# Residue replacements in a minibinder against L-threonylcarbamoyladenylate synthase

Target, L-threonylcarbamoyladenylate synthase from Bacteroidota: MKSFDEEVLMAAEALRKGKVIVYPTDTIWGLGCDATNSKAVERLFKIKRKKEQNNLIALIDSVSRLEDYLKVVPPIALDLIAFAANPISIVYPGAKNLAKNVMGSDGSVCIRVTSDPFCVALVKRFGKAIASTSANISGESTPLFFAQISEAILKNADHVVGFYQDEVKAPKASSIIKLQSDGQFTIIRS

Starting binder: QDEEIRALEIKLLRAKQALERFMESVEKNPGVSPEEKEEHKEVLREMFEDFKEKVEKKIEELERQQ

Structure prediction before any mutation:
């Protein structure tokens, strides 16, 4: 059985090689790849059998990494992130340094600053944002635990993280907040 | 320990202040209907209550360690 550190290292190496991983996240099991690599993102959508390339988040390990991916980091975002007890994803204007197929046509990007220990360690080791979506075939149920992940996903992914496979993810309320360039926000999901 | 509890209390005070700013921002947003404004405010209140519960639970845990 591989240790936490070994699993992080293997997953990070897979990401560096442009591979698609199955990994545990803050909420559910996810499909992930290098958020700066458009070809890896294309493969992720192919594995998911999703025709429309949408609903990705860019996963990062801390607020300090926001400035790598945003032309301007809105001060209200820092307050919103600090205020959230549960996972929060924010749609920011003015994305940079990301694959075009991770960004919206208007130049926006959805970013989550994770507090999950595995995800924090993984992003730190990988050194870049992870493009992430749920680890299910498009139109099927999202996986709260590893056994719910279909064989099609597991066989086509390049690497499957062995850590937490026996755990059931506790569902947490999550919110998506959209920030506008003038600093106003709207709440999309609670 | 007392310093840890004080830091958590300050964090909760700052979250209260942030909630007031978020409420004001929602109220002033002309692109949101009055009904949506109330929905946003309720979500923000729920987020604050979740945050408050987490902080208060941590304070209680620290107090039990004394």

The site on the target combines a helix (I76, D79, L80, A82, F83), the loop after it (A84, A85, N86) and a strand running from Q184 to I187, with K172 and S190 nearby. The 66-residue binder lays two helices across this surface. Its helix 1 sets F22 among the target's hydrophobic side chains and pairs R21 with target D79, while its helix 2 reaches from the target strand to the loop. All structures and outcomes here are computed predictions, and none has been measured in an experiment.

## 1. V43M

Binder V43, in helix 2, rests against target I187 and S190. With V43M in place, predicted binding falls sharply. The mutant has no reliable modelled placement, so there are no contacts to explain the loss. The longer side chain may fit poorly among its present neighbours. The starting design is kept.

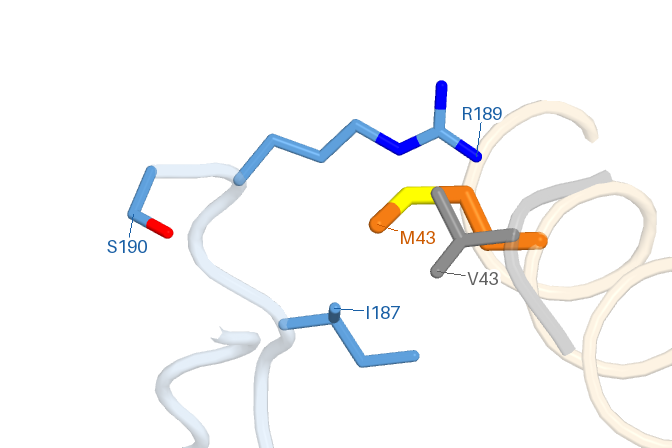
V43M near target I187, R189 and S190, with the old side chain gray, the new one orange and target residues blue. Only one of the repeated predictions is pictured each time, with dashes for its possible hydrogen bonds; only those that persist from model to model count as bonds in the text.

## 2. H40T/F51Y

In binder helix 2, H40 touches target T186 and I187 and hydrogen-bonds to the I187 backbone, while F51 grazes target A82, F83 and A85. H40T/F51Y is expected to weaken binding greatly. No dependable complex emerges, and both replacements are dropped. Threonine may be too short to reach the strand backbone, but its effect cannot be separated from the tyrosine's.

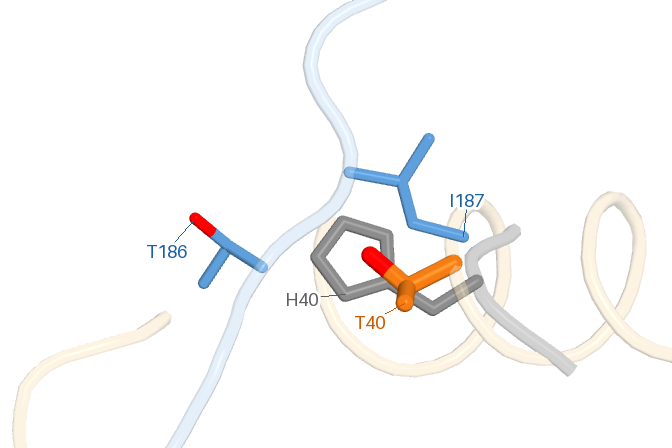
H40T beside target T186 and I187.

## 3. H40Q/V43M

Binder H40 and V43 lie about a helical turn apart, and both contact target I187. The H40Q/V43M mutant, set against the starting design, is predicted to be a much stronger binder, and it becomes the best design so far.

Q40 retains the histidine's contacts with target T186 and I187, including the backbone hydrogen bond. M43 lies against target I187 but no longer S190, and binder N29 loses its hydrogen bond to the target F185 backbone. These contacts do not explain the gain. Since V43M alone is harmful, H40Q makes the difference in this pairing, perhaps because flexible glutamine accommodates methionine better than a rigid ring does. Whether M43 adds anything is unknown.

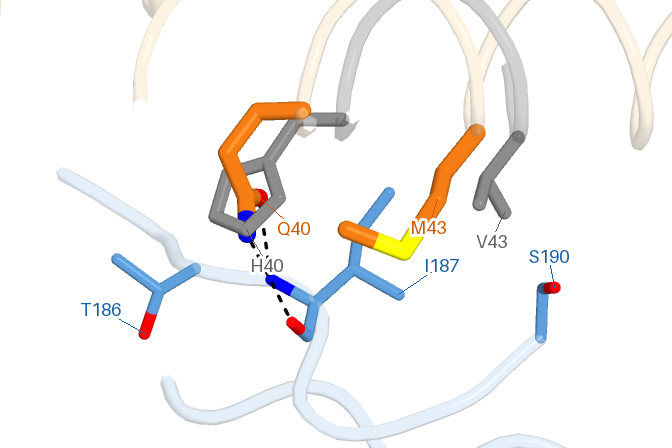
H40Q/V43M with target T186, I187 and S190.

## 4. F22V/S25T

In binder helix 1, F22 nestles among target I76, D79, L80, F83 and F185, and S25 only brushes target Q184 and F185. With F22V/S25T in place, computed binding falls below that of the best design so far.

V22 reaches the same residues, and T25 meets target I76 and F185. Binder A18 and L44 gain contacts with target D79 and F83, respectively, but Q40 loses target T186 and its hydrogen bond to I187. The smaller valine may let the binder shift at the expense of the strand, though threonine could contribute. Neither is retained.

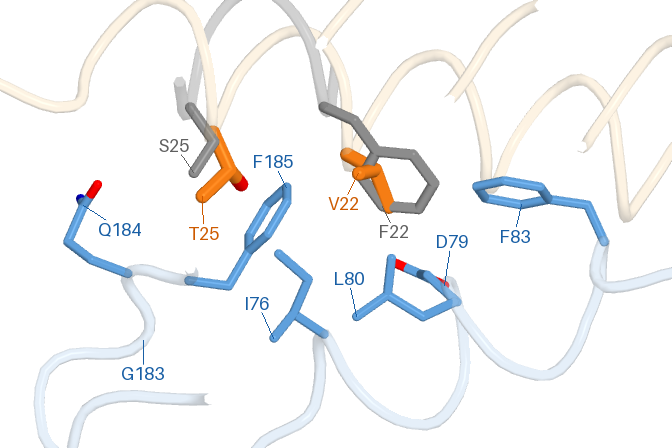
F22V/S25T among target I76, D79, L80, F83, Q184 and F185.

## 5. Q40N

Binder Q40 lies along target T186 and I187, bonded to the I187 backbone. Q40N is expected to weaken binding. Asparagine preserves the hydrogen bond and the I187 contact but gives up T186. It offers the same amide on a chain one methylene shorter, which suggests that reach matters along with hydrogen bonding. Glutamine stays.

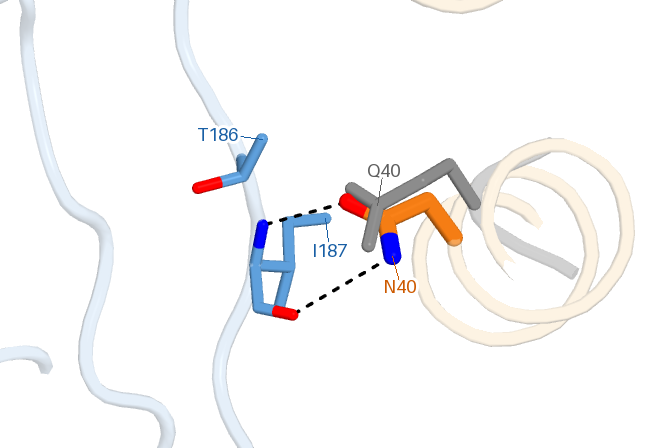
Q40N next to target T186 and I187.

## 6. L19W

Binder L19, in helix 1, leans on target F83. The L19W mutant is modelled as a weaker binder than the best design so far. Tryptophan still touches F83, but binder F22 loses that residue, and binder M47 loses both target F83 and A84. The bulky indole probably crowds out the other side chains that share F83, so leucine is kept.

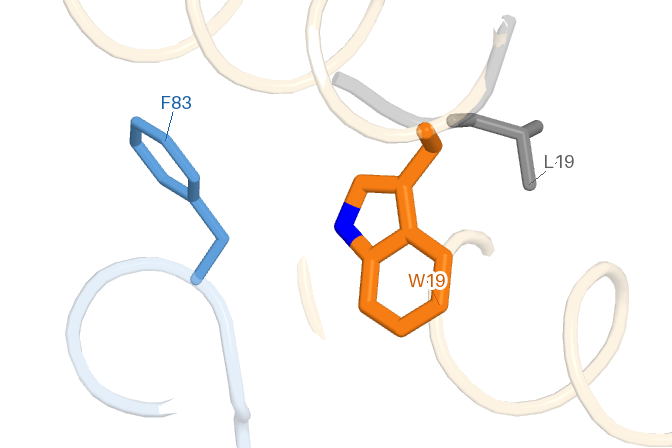
L19W beside target F83.

## 7. V26I/F51L

V26, in binder helix 1, contacts target F185, and binder F51 now sits against target F83 and A85. With V26I/F51L in place, predicted binding stays level. Each new side chain keeps the partners of the old one. Both positions appear to tolerate a similar hydrophobic residue, although opposing effects could be cancelling. The pair is not carried forward.

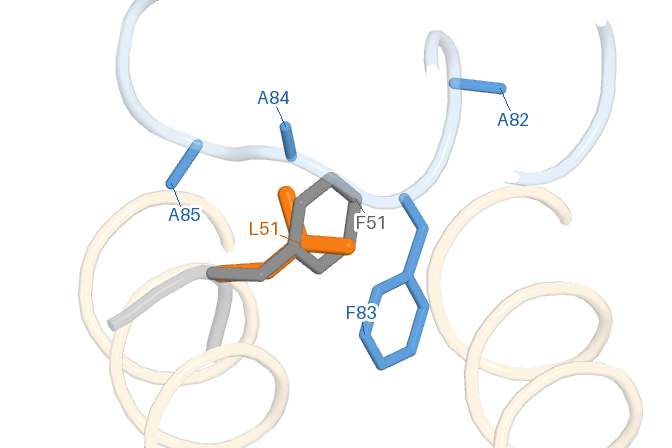
F51L with target A82, F83, A84 and A85.

## 8. F22M/Q40M

Binder F22 spans the target helix and F185, while binder Q40 holds the target strand at T186 and I187. F22M/Q40M is expected to weaken binding severely, and it is discarded. The mutant cannot be placed with confidence. Methionine lacks both the flat ring of phenylalanine and the amide of glutamine, and either loss could be responsible.

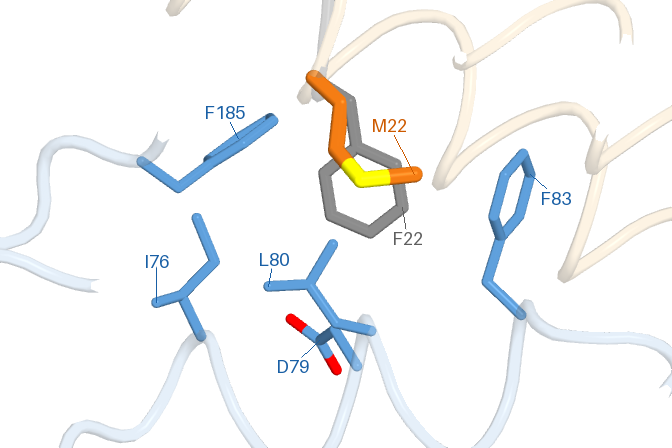
F22M, laid onto the earlier design's pose, among target I76, D79, L80, F83 and F185.

## 9. A15L/F22M

In binder helix 1, A15 makes only glancing contact with target F83, while F22 engages it and the surrounding patch. Against the best design so far, A15L/F22M is predicted to be a far weaker binder, and it is set aside. Its bound arrangement is uncertain. Both mutants containing F22M fare badly, which casts suspicion on losing the ring, but neither isolates that change.

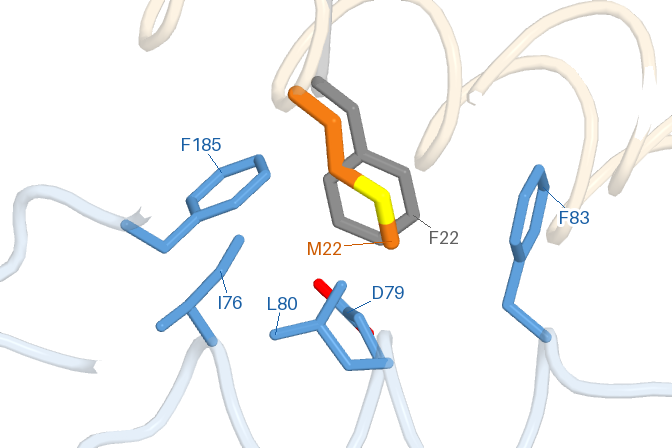
F22M with target I76, D79, L80, F83 and F185.

## 10. Q40F

Binder Q40, hydrogen-bonded to the target I187 backbone, is replaced on its own. With Q40F in place, computed binding drops steeply. No trustworthy pose is found. A bulky ring with no polar atoms cannot supply that hydrogen bond and probably suits the strand's backbone poorly. Q40 remains.

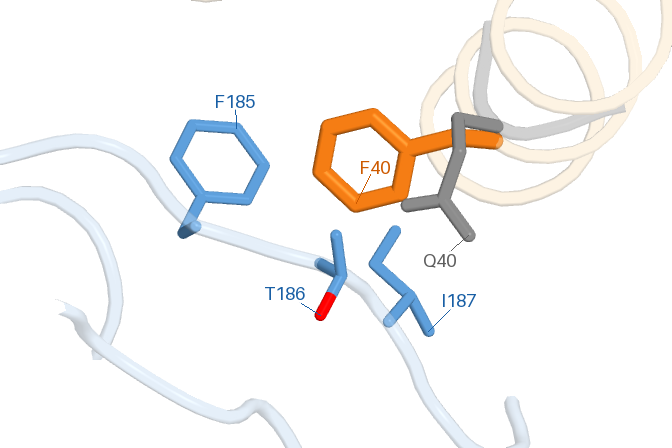
Q40F, laid onto the earlier design's pose, near target F185, T186 and I187.

## 11. K57R

Binder K57, in helix 2, has no lasting contact with the target. K57R is expected to leave binding as is. Arginine finds no steady partner either, and exchanging one positive side chain for another outside the interface plausibly changes little. Lysine is kept.

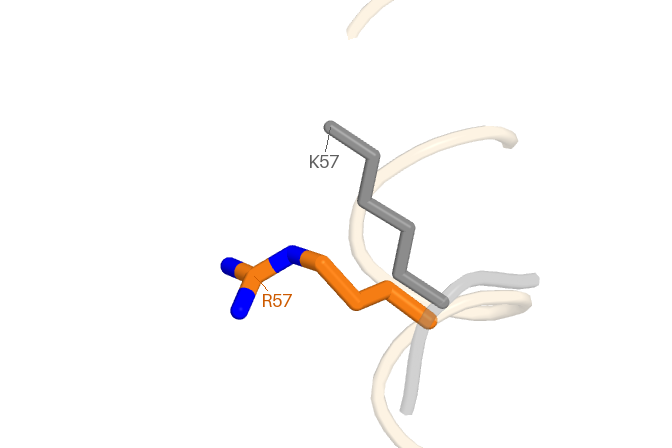
K57R, with no target residue close enough to be drawn.

## 12. V32Y/Q40I

V32 sits in the loop between the binder's helices with no regular target partner, whereas Q40 engages target T186 and I187. The V32Y/Q40I mutant is modelled as a much weaker binder than the best design so far, and it is dropped. It settles into no convincing complex. Isoleucine cannot replace the amide's hydrogen bond, a likely cause given Q40F, although the tyrosine may also do harm.

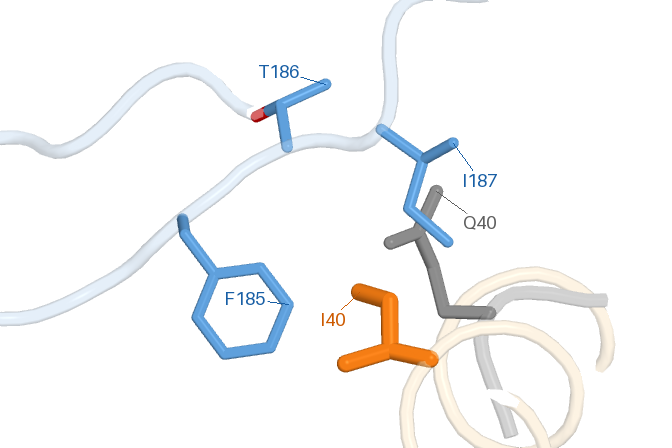
Q40I near target F185, T186 and I187.

## 13. A15S/L44F

Binder A15 skims target F83, and L44, in binder helix 2, fits against target F185 and I187. With A15S/L44F in place, predicted binding falls a long way, so neither is adopted. The mutant's position on the target is unresolved. Phenylalanine may be too large for the space leucine fills, but a cost from the polar serine cannot be excluded.

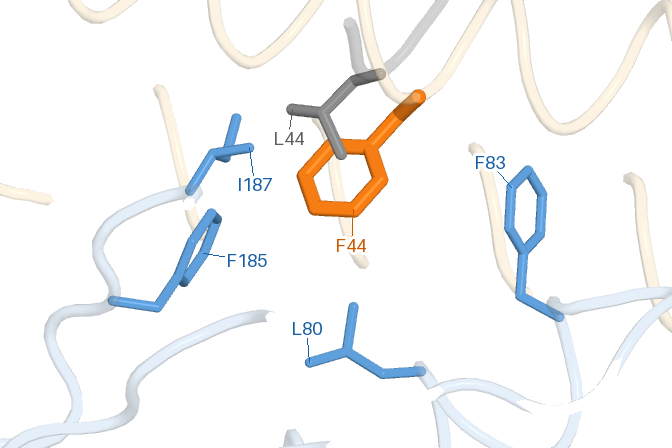
L44F among target L80, F83, F185 and I187.

## 14. S25Y

Binder S25 lies just within reach of target Q184 and F185. S25Y is expected to weaken binding greatly. Tyrosine does settle against target I76 and F185, so the contacts alone do not explain the loss. T25 reaches the same residues in F22V/S25T, also predicted to be weaker, which hints that added bulk here disturbs the seating of helix 1. Serine stays.

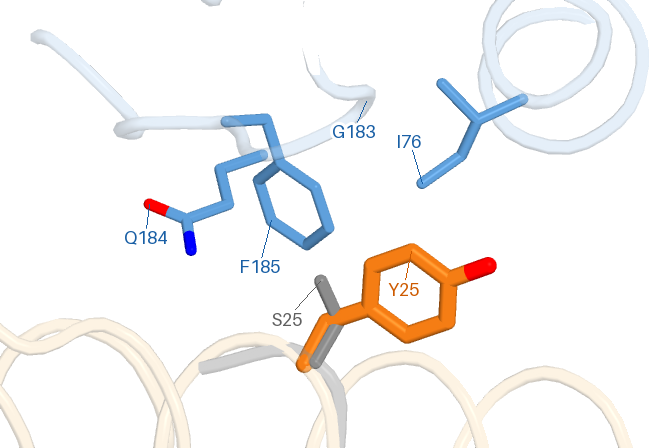
S25Y with target I76, G183, Q184 and F185.

## 15. F51R

Binder F51 covers target F83 and A85, where the target helix gives way to a loop. The F51R mutant is predicted to bind about as well as the best design so far, and it is not carried forward.

Arginine hydrogen-bonds to the backbone of target A82, F83 and A84 and touches A85, while binder K54 gains a hydrogen bond to target N86. The new bonds may only offset the lost packing against F83 and the cost of stripping water from a charged group.

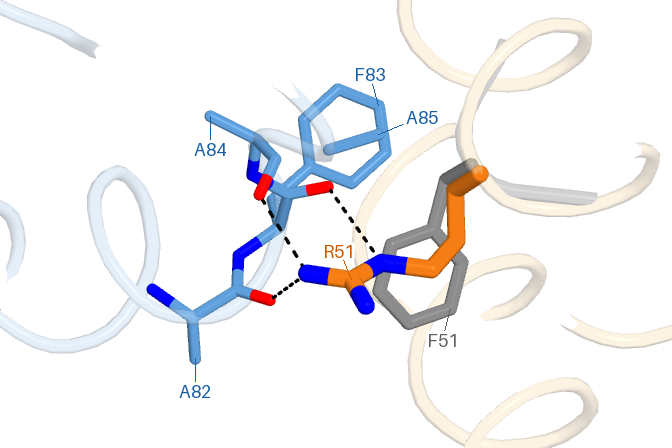
F51R beside target A82, F83, A84 and A85.

## 16. F51K

Binder F51, with its nonpolar contacts to target F83 and A85, is replaced again. With F51K in place, predicted binding rises, and this mutant becomes the best design so far.

Lysine hydrogen-bonds to the backbone of target A82 and A84 while still lying against F83 and A85. The C-terminal end of a helix exposes carbonyl oxygens that favor a positive group. Lysine probably gains by serving these while keeping the F83 packing, whereas arginine gives up that packing and leucine offers no hydrogen bonds.

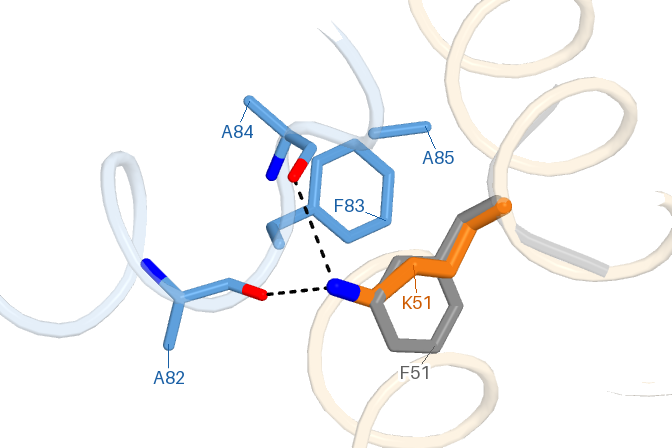
F51K beside target A82, F83, A84 and A85.

## 17. E4K

Binder E4, near the start of helix 1, makes no persistent contact with the target. E4K is expected to leave binding unchanged. Lysine likewise finds no partner, so the charge reversal is probably too remote to matter. It is not retained.

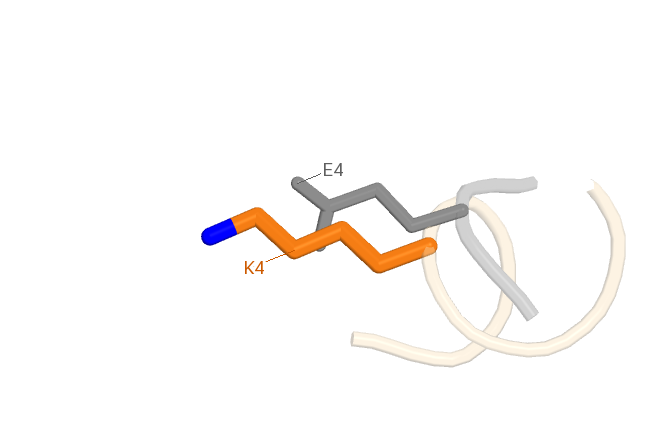
E4K, with no target residue near enough to appear.

## The final design and what the target favors

The best design overall is H40Q/V43M/F51K, predicted to bind far better than the starting binder, with a confidently modelled interface.

Final binder: QDEEIRALEIKLLRAKQALERFMESVEKNPGVSPEEKEEQKEMLREMFEDKKEKVEKKIEELERQQ

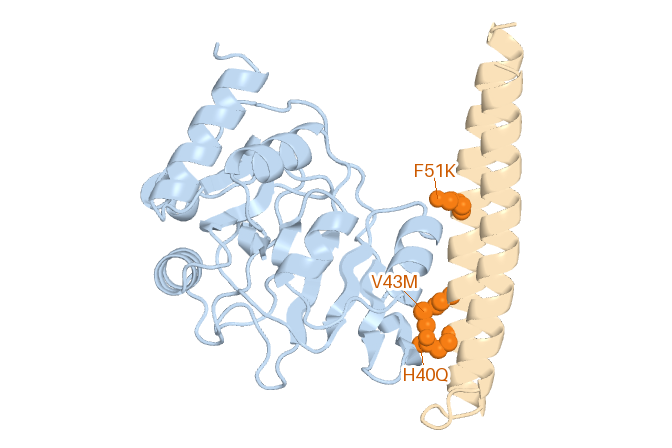
The final complex, with the target pale blue, the binder pale orange and the H40Q/V43M/F51K side chains as orange spheres.

The predictions favor a closely fitted hydrophobic centre. Binder L19, F22, M47 and F48 surround target F83, while binder V26, M43 and L44 cover target F185 and I187. Binder R21 and D50, never varied, add salt bridges to target D79 and K172.

Beside this centre, the predictions favor side chains that bond to the target's backbone while also packing against it. At binder position 40, glutamine does best, alongside M43; shorter asparagine does worse, and every mutant with a nonpolar residue there does far worse. At binder position 51, lysine suits the end of the target helix, whereas arginine brings no net gain.

The changes to avoid are large aromatics at binder positions 19, 25 and 40, and M43 alongside H40. Evidence from paired replacements, which is less certain, also argues for keeping the ring at binder position 22 and leucine at 44.